A nanobody against an Acidiphilium PRC-barrel domain-containing protein

The binder covers a patch of strands, loops and short helical stretches on a PRC-barrel domain-containing protein from Acidiphilium. The surface mixes lysines with methionines, prolines and aromatic rings. Every structure and every effect on binding described here comes from computation rather than experiment.

Target sequence: MIKAGVLAGTALFVSYGIAMADSGTSTHKLGGTLTMTNGMLRTSGLDGATIYNNSGKDVGTLKNILMSDSGGAPMAVASADGRMVSFPFSKLKFEKSDPKSTAKNPDYSVVYPGATTAKLKAMPKFHYNNGTSD

Starting nanobody: QVQLQESGGGLVQAGGSLRLSCAVSGITFSIYDFYWYRQAPGKQRELVAIIFNSGITQYADSAKGRFTISRDNTKNTVYLQMDNLKPEDTAVYYCNALYEDDEYWGQGTQVTVSS

A model of the two together, with the target as the first chain:
Amino acid sequence: MIKAGVLAGTALFVSYGIAMADSGTSTHKLGGTLTMTNGMLRTSGLDGATIYNNSGKDVGTLKNILMSDSGGAPMAVASADGRMVSFPFSKLKFEKSDPKSTAKNPDYSVVYPGATTAKLKAMPKFHYNNGTSD
Amino acid sequence: QVQLQESGGGLVQAGGSLRLSCAVSGITFSIYDFYWYRQAPGKQRELVAIIFNSGITQYADSAKGRFTISRDNTKNTVYLQMDNLKPEDTAVYYCNALYEDDEYWGQGTQVTVSS
Repeated sequence: MIKAGVLAGTALFVSYGIAMADSGTSTHKLGGTLTMTNGMLRTSGLDGATIYNNSGKDVGTLKNILMSDSGGAPMAVASADGRMVSFPFSKLKFEKSDPKSTAKNPDYSVVYPGATTAKLKAMPKFHYNNGTSD
Repeated sequence: QVQLQESGGGLVQAGGSLRLSCAVSGITFSIYDFYWYRQAPGKQRELVAIIFNSGITQYADSAKGRFTISRDNTKNTVYLQMDNLKPEDTAVYYCNALYEDDEYWGQGTQVTVSS
């Protein structure tokens, strides 16, 4: 896996396979079909969307976004190898599925930079019913 | 040059408390998420707690109600307060830092809980 290098404290990491210096932007052609409007994600199609990592690997499936009734930070809910987990929505980036696309309305994919199925699956199990079984 | 240095482990009686610290240098602390993992002999390493860079926390079921993860961005330190310790909590505890593909591990600190 390429480490794009967080400049603070990682200046000498040997990272190979990075063709670009721009961390957080996938260089892989991905399979997502999400849509943006005025730079904002349309939520249609989010349930069931594949979550990719920076290597273009499928690491899970997005299931829901939980919004605070007071405008607080949203949480994403995902399935990783059958385990429901949650994490801050801000961990997700939405990137053109084909980075070279010139389409007016290109497809977008869900990316969790640095995720692996194993790391997501290790997260605490998410429960919709305030800590009771779903 | 990146260092995650755990401390605060030791031997404690069941029902007791310990506070682990993870002192971090060589990274921009505020953008990283931090994890505490533990590994008992002969067992797989398991997640104990997460604190995201936003301050949001999550806990494994085994830790809920007994452990509290926190971070102090001014001291570049992550903490794990462990209360009501049980023999089952005996393990090496590891601090882990993650920002996108940048991942660092500490060397671990031993926690031993006697019955």

Residues are numbered sequentially along each chain, without an antibody numbering scheme. Each variant carries two replacements in the binder and is compared with the incumbent, the best design so far.

1. What happens with F52V in CDR2 and Y104F in CDR3? The variant scores far below the starting design. Binder F52 lies against target F87, P88, K91 and M123, while Y104 has no consistent contact. Valine may be too small to fill the ring's place, but the variant cannot be reliably positioned on the target, so this is an inference.

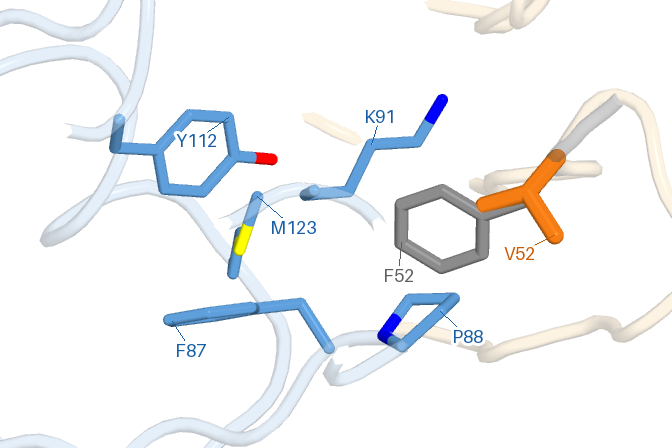
F52V, overlaid on the earlier pose near F87, P88, K91 and M123, with the old side chain gray, the new one orange and target residues blue. Dashes in these pictures mark polar contacts in a single prediction; the text counts only contacts that most of the models share.

2. How do D33N in CDR1 and Y99F in CDR3 fare? The pair is predicted to be strongly deleterious. Binder D33 forms a salt bridge with target K91, whereas Y99 has no stable partner. No trustworthy model of the complex emerges, though asparagine's lack of charge is a plausible cause.

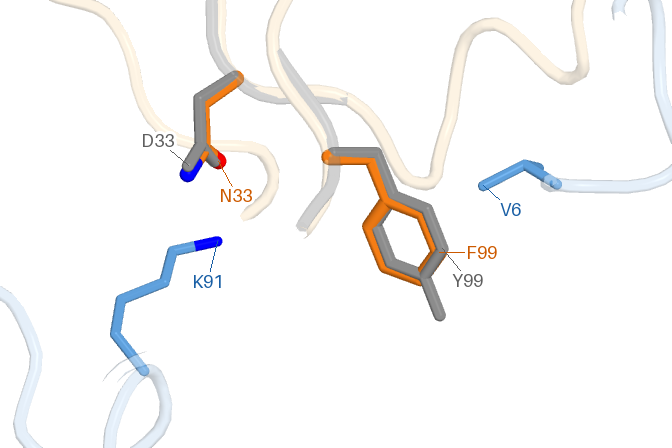
D33N and Y99F, overlaid on the earlier pose, with target V6 and K91.

3. What comes of Q58R in CDR2 with Y99K? This variant falls far below the incumbent. Binder Q58 hydrogen-bonds to the side chain and backbone of target S86 and touches P124. Arginine may not reproduce those bonds, and both replacements bring positive charge toward a lysine-bearing surface, but the binding mode is too uncertain to tell.

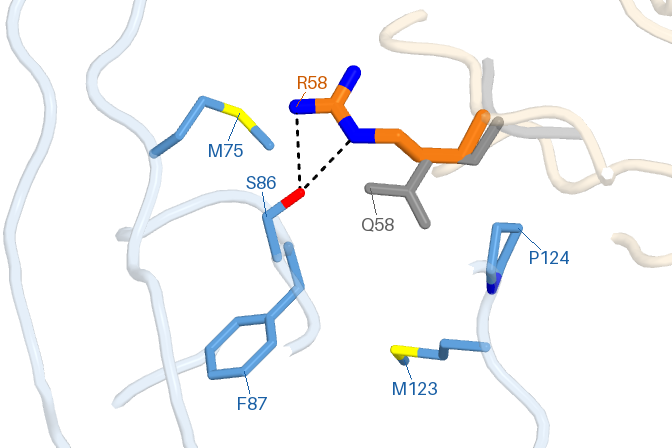
Q58R with target M75, S86, F87 and P124.

4. What about F52L with Y99R? The predicted effect is severely deleterious, again without a dependable placement. Leucine is larger than valine but still lacks the flat ring that meets target F87 and P88. The new charge at binder position 99 could also contribute.

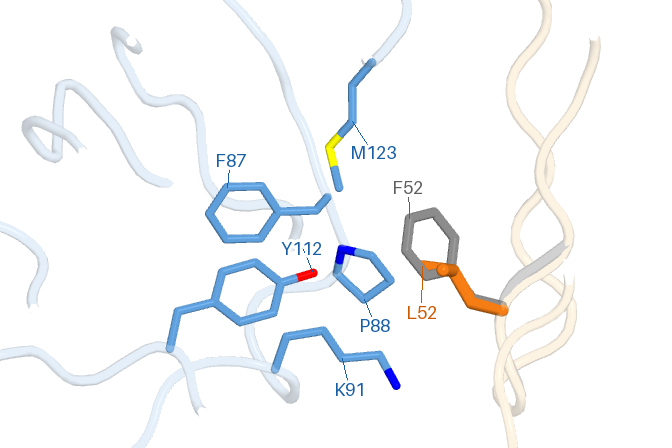
F52L, overlaid on the earlier pose near target F87, P88, K91 and M123.

5. What do F52Y and the CDR3 replacement D101E do? The variant scores above the starting design and becomes the incumbent. Y52 keeps the contacts with target F87, P88 and K91, though not M123. E101 rests against target G114, which the shorter D101 only grazes. The binder shifts, losing the hydrogen bond from its N53 to K91 and the contact of its Q58 with P124, so the contacts do not readily explain the gain.

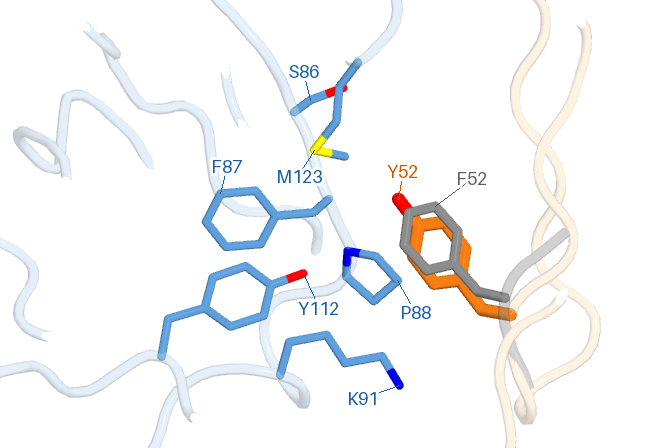
F52Y with target F87, P88, K91 and M123.

6. How does the design respond to N53D in CDR2 and L98W in CDR3? Together they are predicted to be beneficial, and both are carried forward. N53 only brushes target K91 in the previous design, whereas D53 forms a salt bridge with it. L98 hardly reaches target K119, while the broad ring of W98 spreads across Y112, G114, A115 and K119. Binder Q58 also regains P124 as the pose adjusts. Charge pairing and fuller packing may both help.

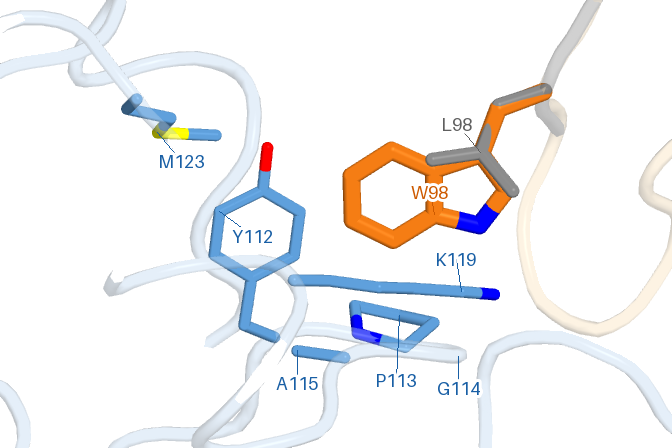
L98W, with the old binder overlaid on the new pose, beside target Y112, G114, A115 and K119.

7. What is the effect of D102T and Y104W, both in CDR3? They are predicted to be about neutral, and the incumbent stays. The pose moves, but neither position holds a lasting contact before or after, which probably explains the tolerance.

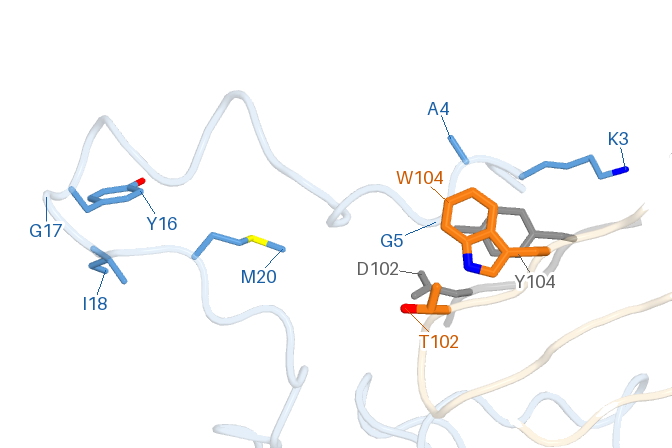
Y104W and D102T with target residues including Y16, G17, I18 and M20.

8. Where do Q58F and the CDR3 replacement E103Q leave the design? It scores far below the incumbent. F58 touches target M75 and P124 but cannot hydrogen-bond to S86. Q103 trades the salt bridge with target K119 for a hydrogen bond to the G114 backbone. In the shifted pose, binder Y35 and N96 reach K119, while I56 leaves P88. The new contacts apparently do not make up for the lost polar ones.

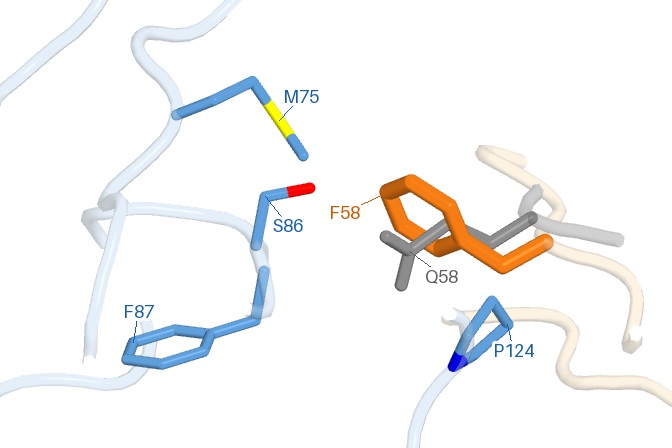
Q58F with target M75, S86, F87 and P124.

9. What follows from W98Y with Y99P? A large deleterious effect is predicted. Y98 still meets target K119 and hydrogen-bonds to the G114 backbone, but no longer covers Y112 or A115. P99 has no regular contact, though proline could constrain the loop. The binder moves, and its Q58 loses P124. Its Y35 and Y37 reach K119 and its D61 bonds to target H127, seemingly too little compensation.

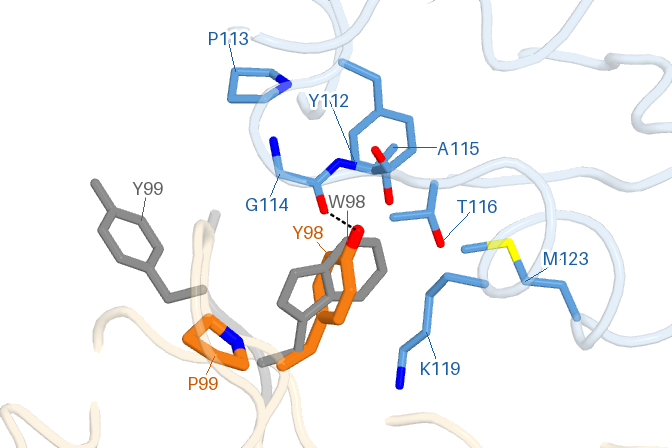
W98Y and Y99P with target Y112, G114, A115 and K119.

10. How does Y52D perform alongside Y99F? The variant scores below the incumbent. D52 keeps touching target P88 and K91 and adds a salt bridge to that lysine, but loses F87; F99 stays uninvolved. The altered pose brings binder I56, Q58 and D61 to target A73, M75 and H127, respectively. A ring at 52 may be worth more than a third acid around K91.

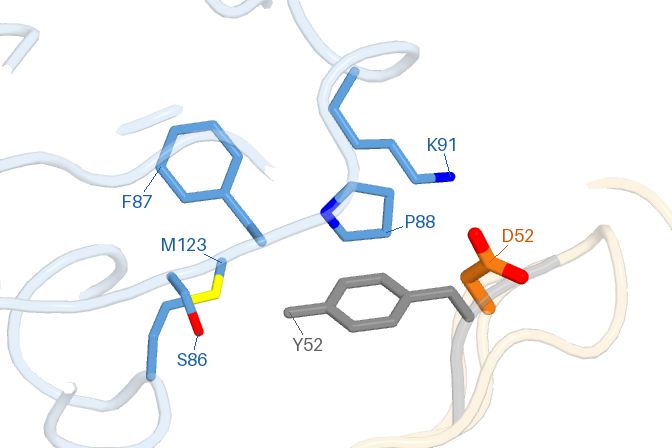
Y52D with target F87, P88 and K91.

11. What results from D33S and Y99T? The combination is predicted to be deleterious. Short, uncharged S33 scarcely reaches target K91, so the salt bridge disappears. T99 skims target G114, and the backbone of binder E100 gains a hydrogen bond to target N54 as the pose changes. The missing charge pair is the likelier cause.

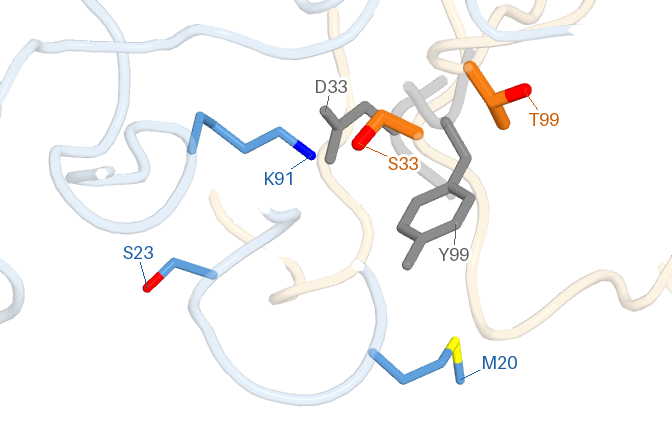
D33S and Y99T with target M20, S23 and K91.

12. What about I27L in CDR1 with D102R? The variant scores roughly level with the incumbent and is not kept. Despite some movement of the binder, neither position engages the target consistently in either design, so even a charge reversal at 102 seems to matter little.

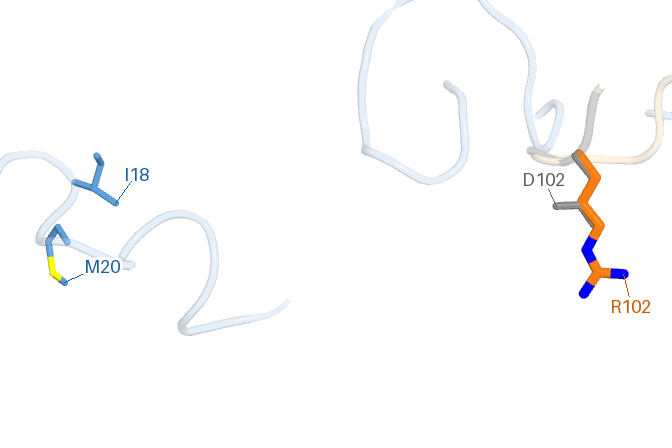
D102R with target I18 and M20.

13. How do D33E and the CDR2 replacement I56Y compare? They score below the incumbent. E33 preserves the salt bridge to target K91, while Y56 keeps isoleucine's contact with target M75 but loses P88. The longer acid or the bulkier ring may push the binder into a poorer fit, and the pose does shift.

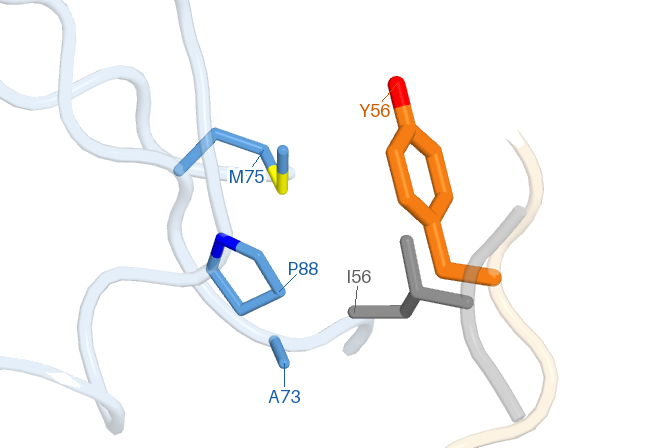
I56Y with target A73, M75 and P88.

14. What happens when D53K joins Y104M? The prediction is deleterious. K53 gives up the salt bridge to target K91 and finds no other partner, and binder Y52 loses target F87. Position 104 still makes no sustained contact, so repulsion between the lysines is a reasonable suspect.

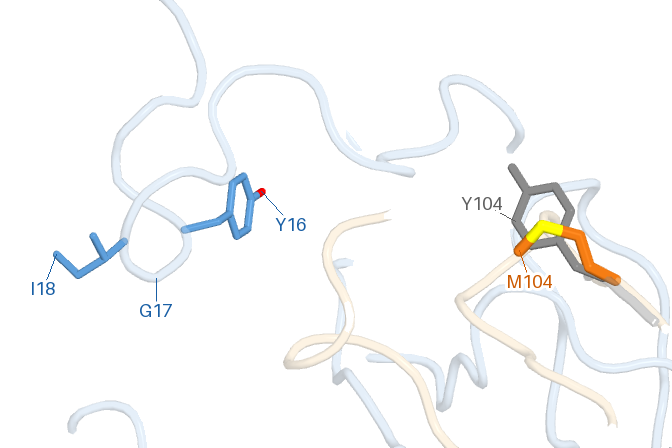
Y104M with target Y16, G17 and I18.

15. What do T28W in CDR1 and Y52H bring? This variant scores below the incumbent. Position 28 has no settled contact with either side chain. H52 retains target P88 and K91 but loses F87, while binder D61 bonds to target H127 in a shifted pose. Histidine's smaller, more polar ring probably fills the site less well.

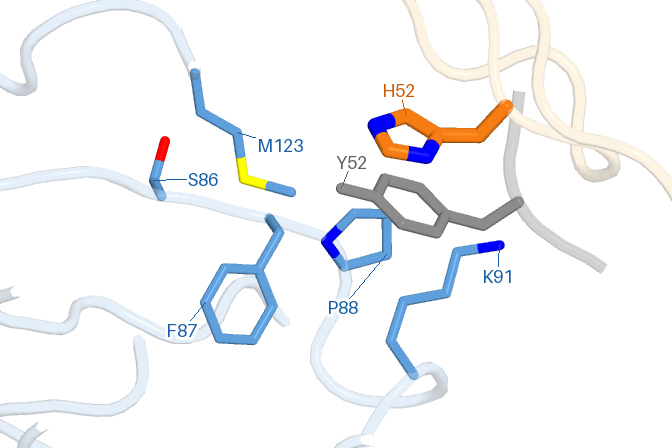
Y52H with target F87, P88 and K91.

The best design overall is variant 6, carrying F52Y, N53D, L98W and D101E. It scores far above the start, and its predicted interface is moderately confident.

Final nanobody: QVQLQESGGGLVQAGGSLRLSCAVSGITFSIYDFYWYRQAPGKQRELVAIIYDSGITQYADSAKGRFTISRDNTKNTVYLQMDNLKPEDTAVYYCNAWYEEDEYWGQGTQVTVSS

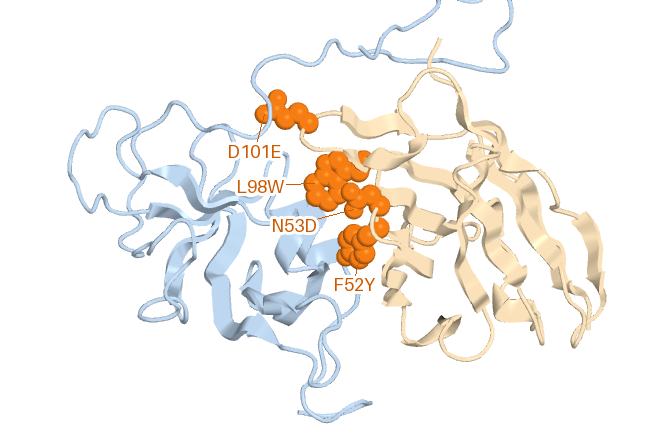
The final complex, with the target pale blue, the binder pale orange and the side chains that differ from the start as orange spheres.

What does this target want from a binder? Because the replacements come in pairs, individual preferences remain inferences. The predictions favor acids facing the target's lysines: binder D33 and D53 at K91, E103 at K119, and E100 at K93, where it also touches P113. They favor tyrosine or phenylalanine at binder position 52, against target F87, P88 and K91, and tryptophan at 98, across Y112, G114, A115 and K119. Binder Q58 supplies hydrogen bonds to target S86, I56 fits against M75 and P88, and framework L47 covers M123 and P124.

The predictions argue against removing or reversing the charges at 33, 53 and 103, shrinking the rings at 52 and 98, or putting bulkier side chains at 56 and 58. Positions 27, 102 and 104 appear tolerant. Binder Y99 makes no consistent contact, yet every variant that replaces it scores lower; each also alters an interface residue, so its own role remains open.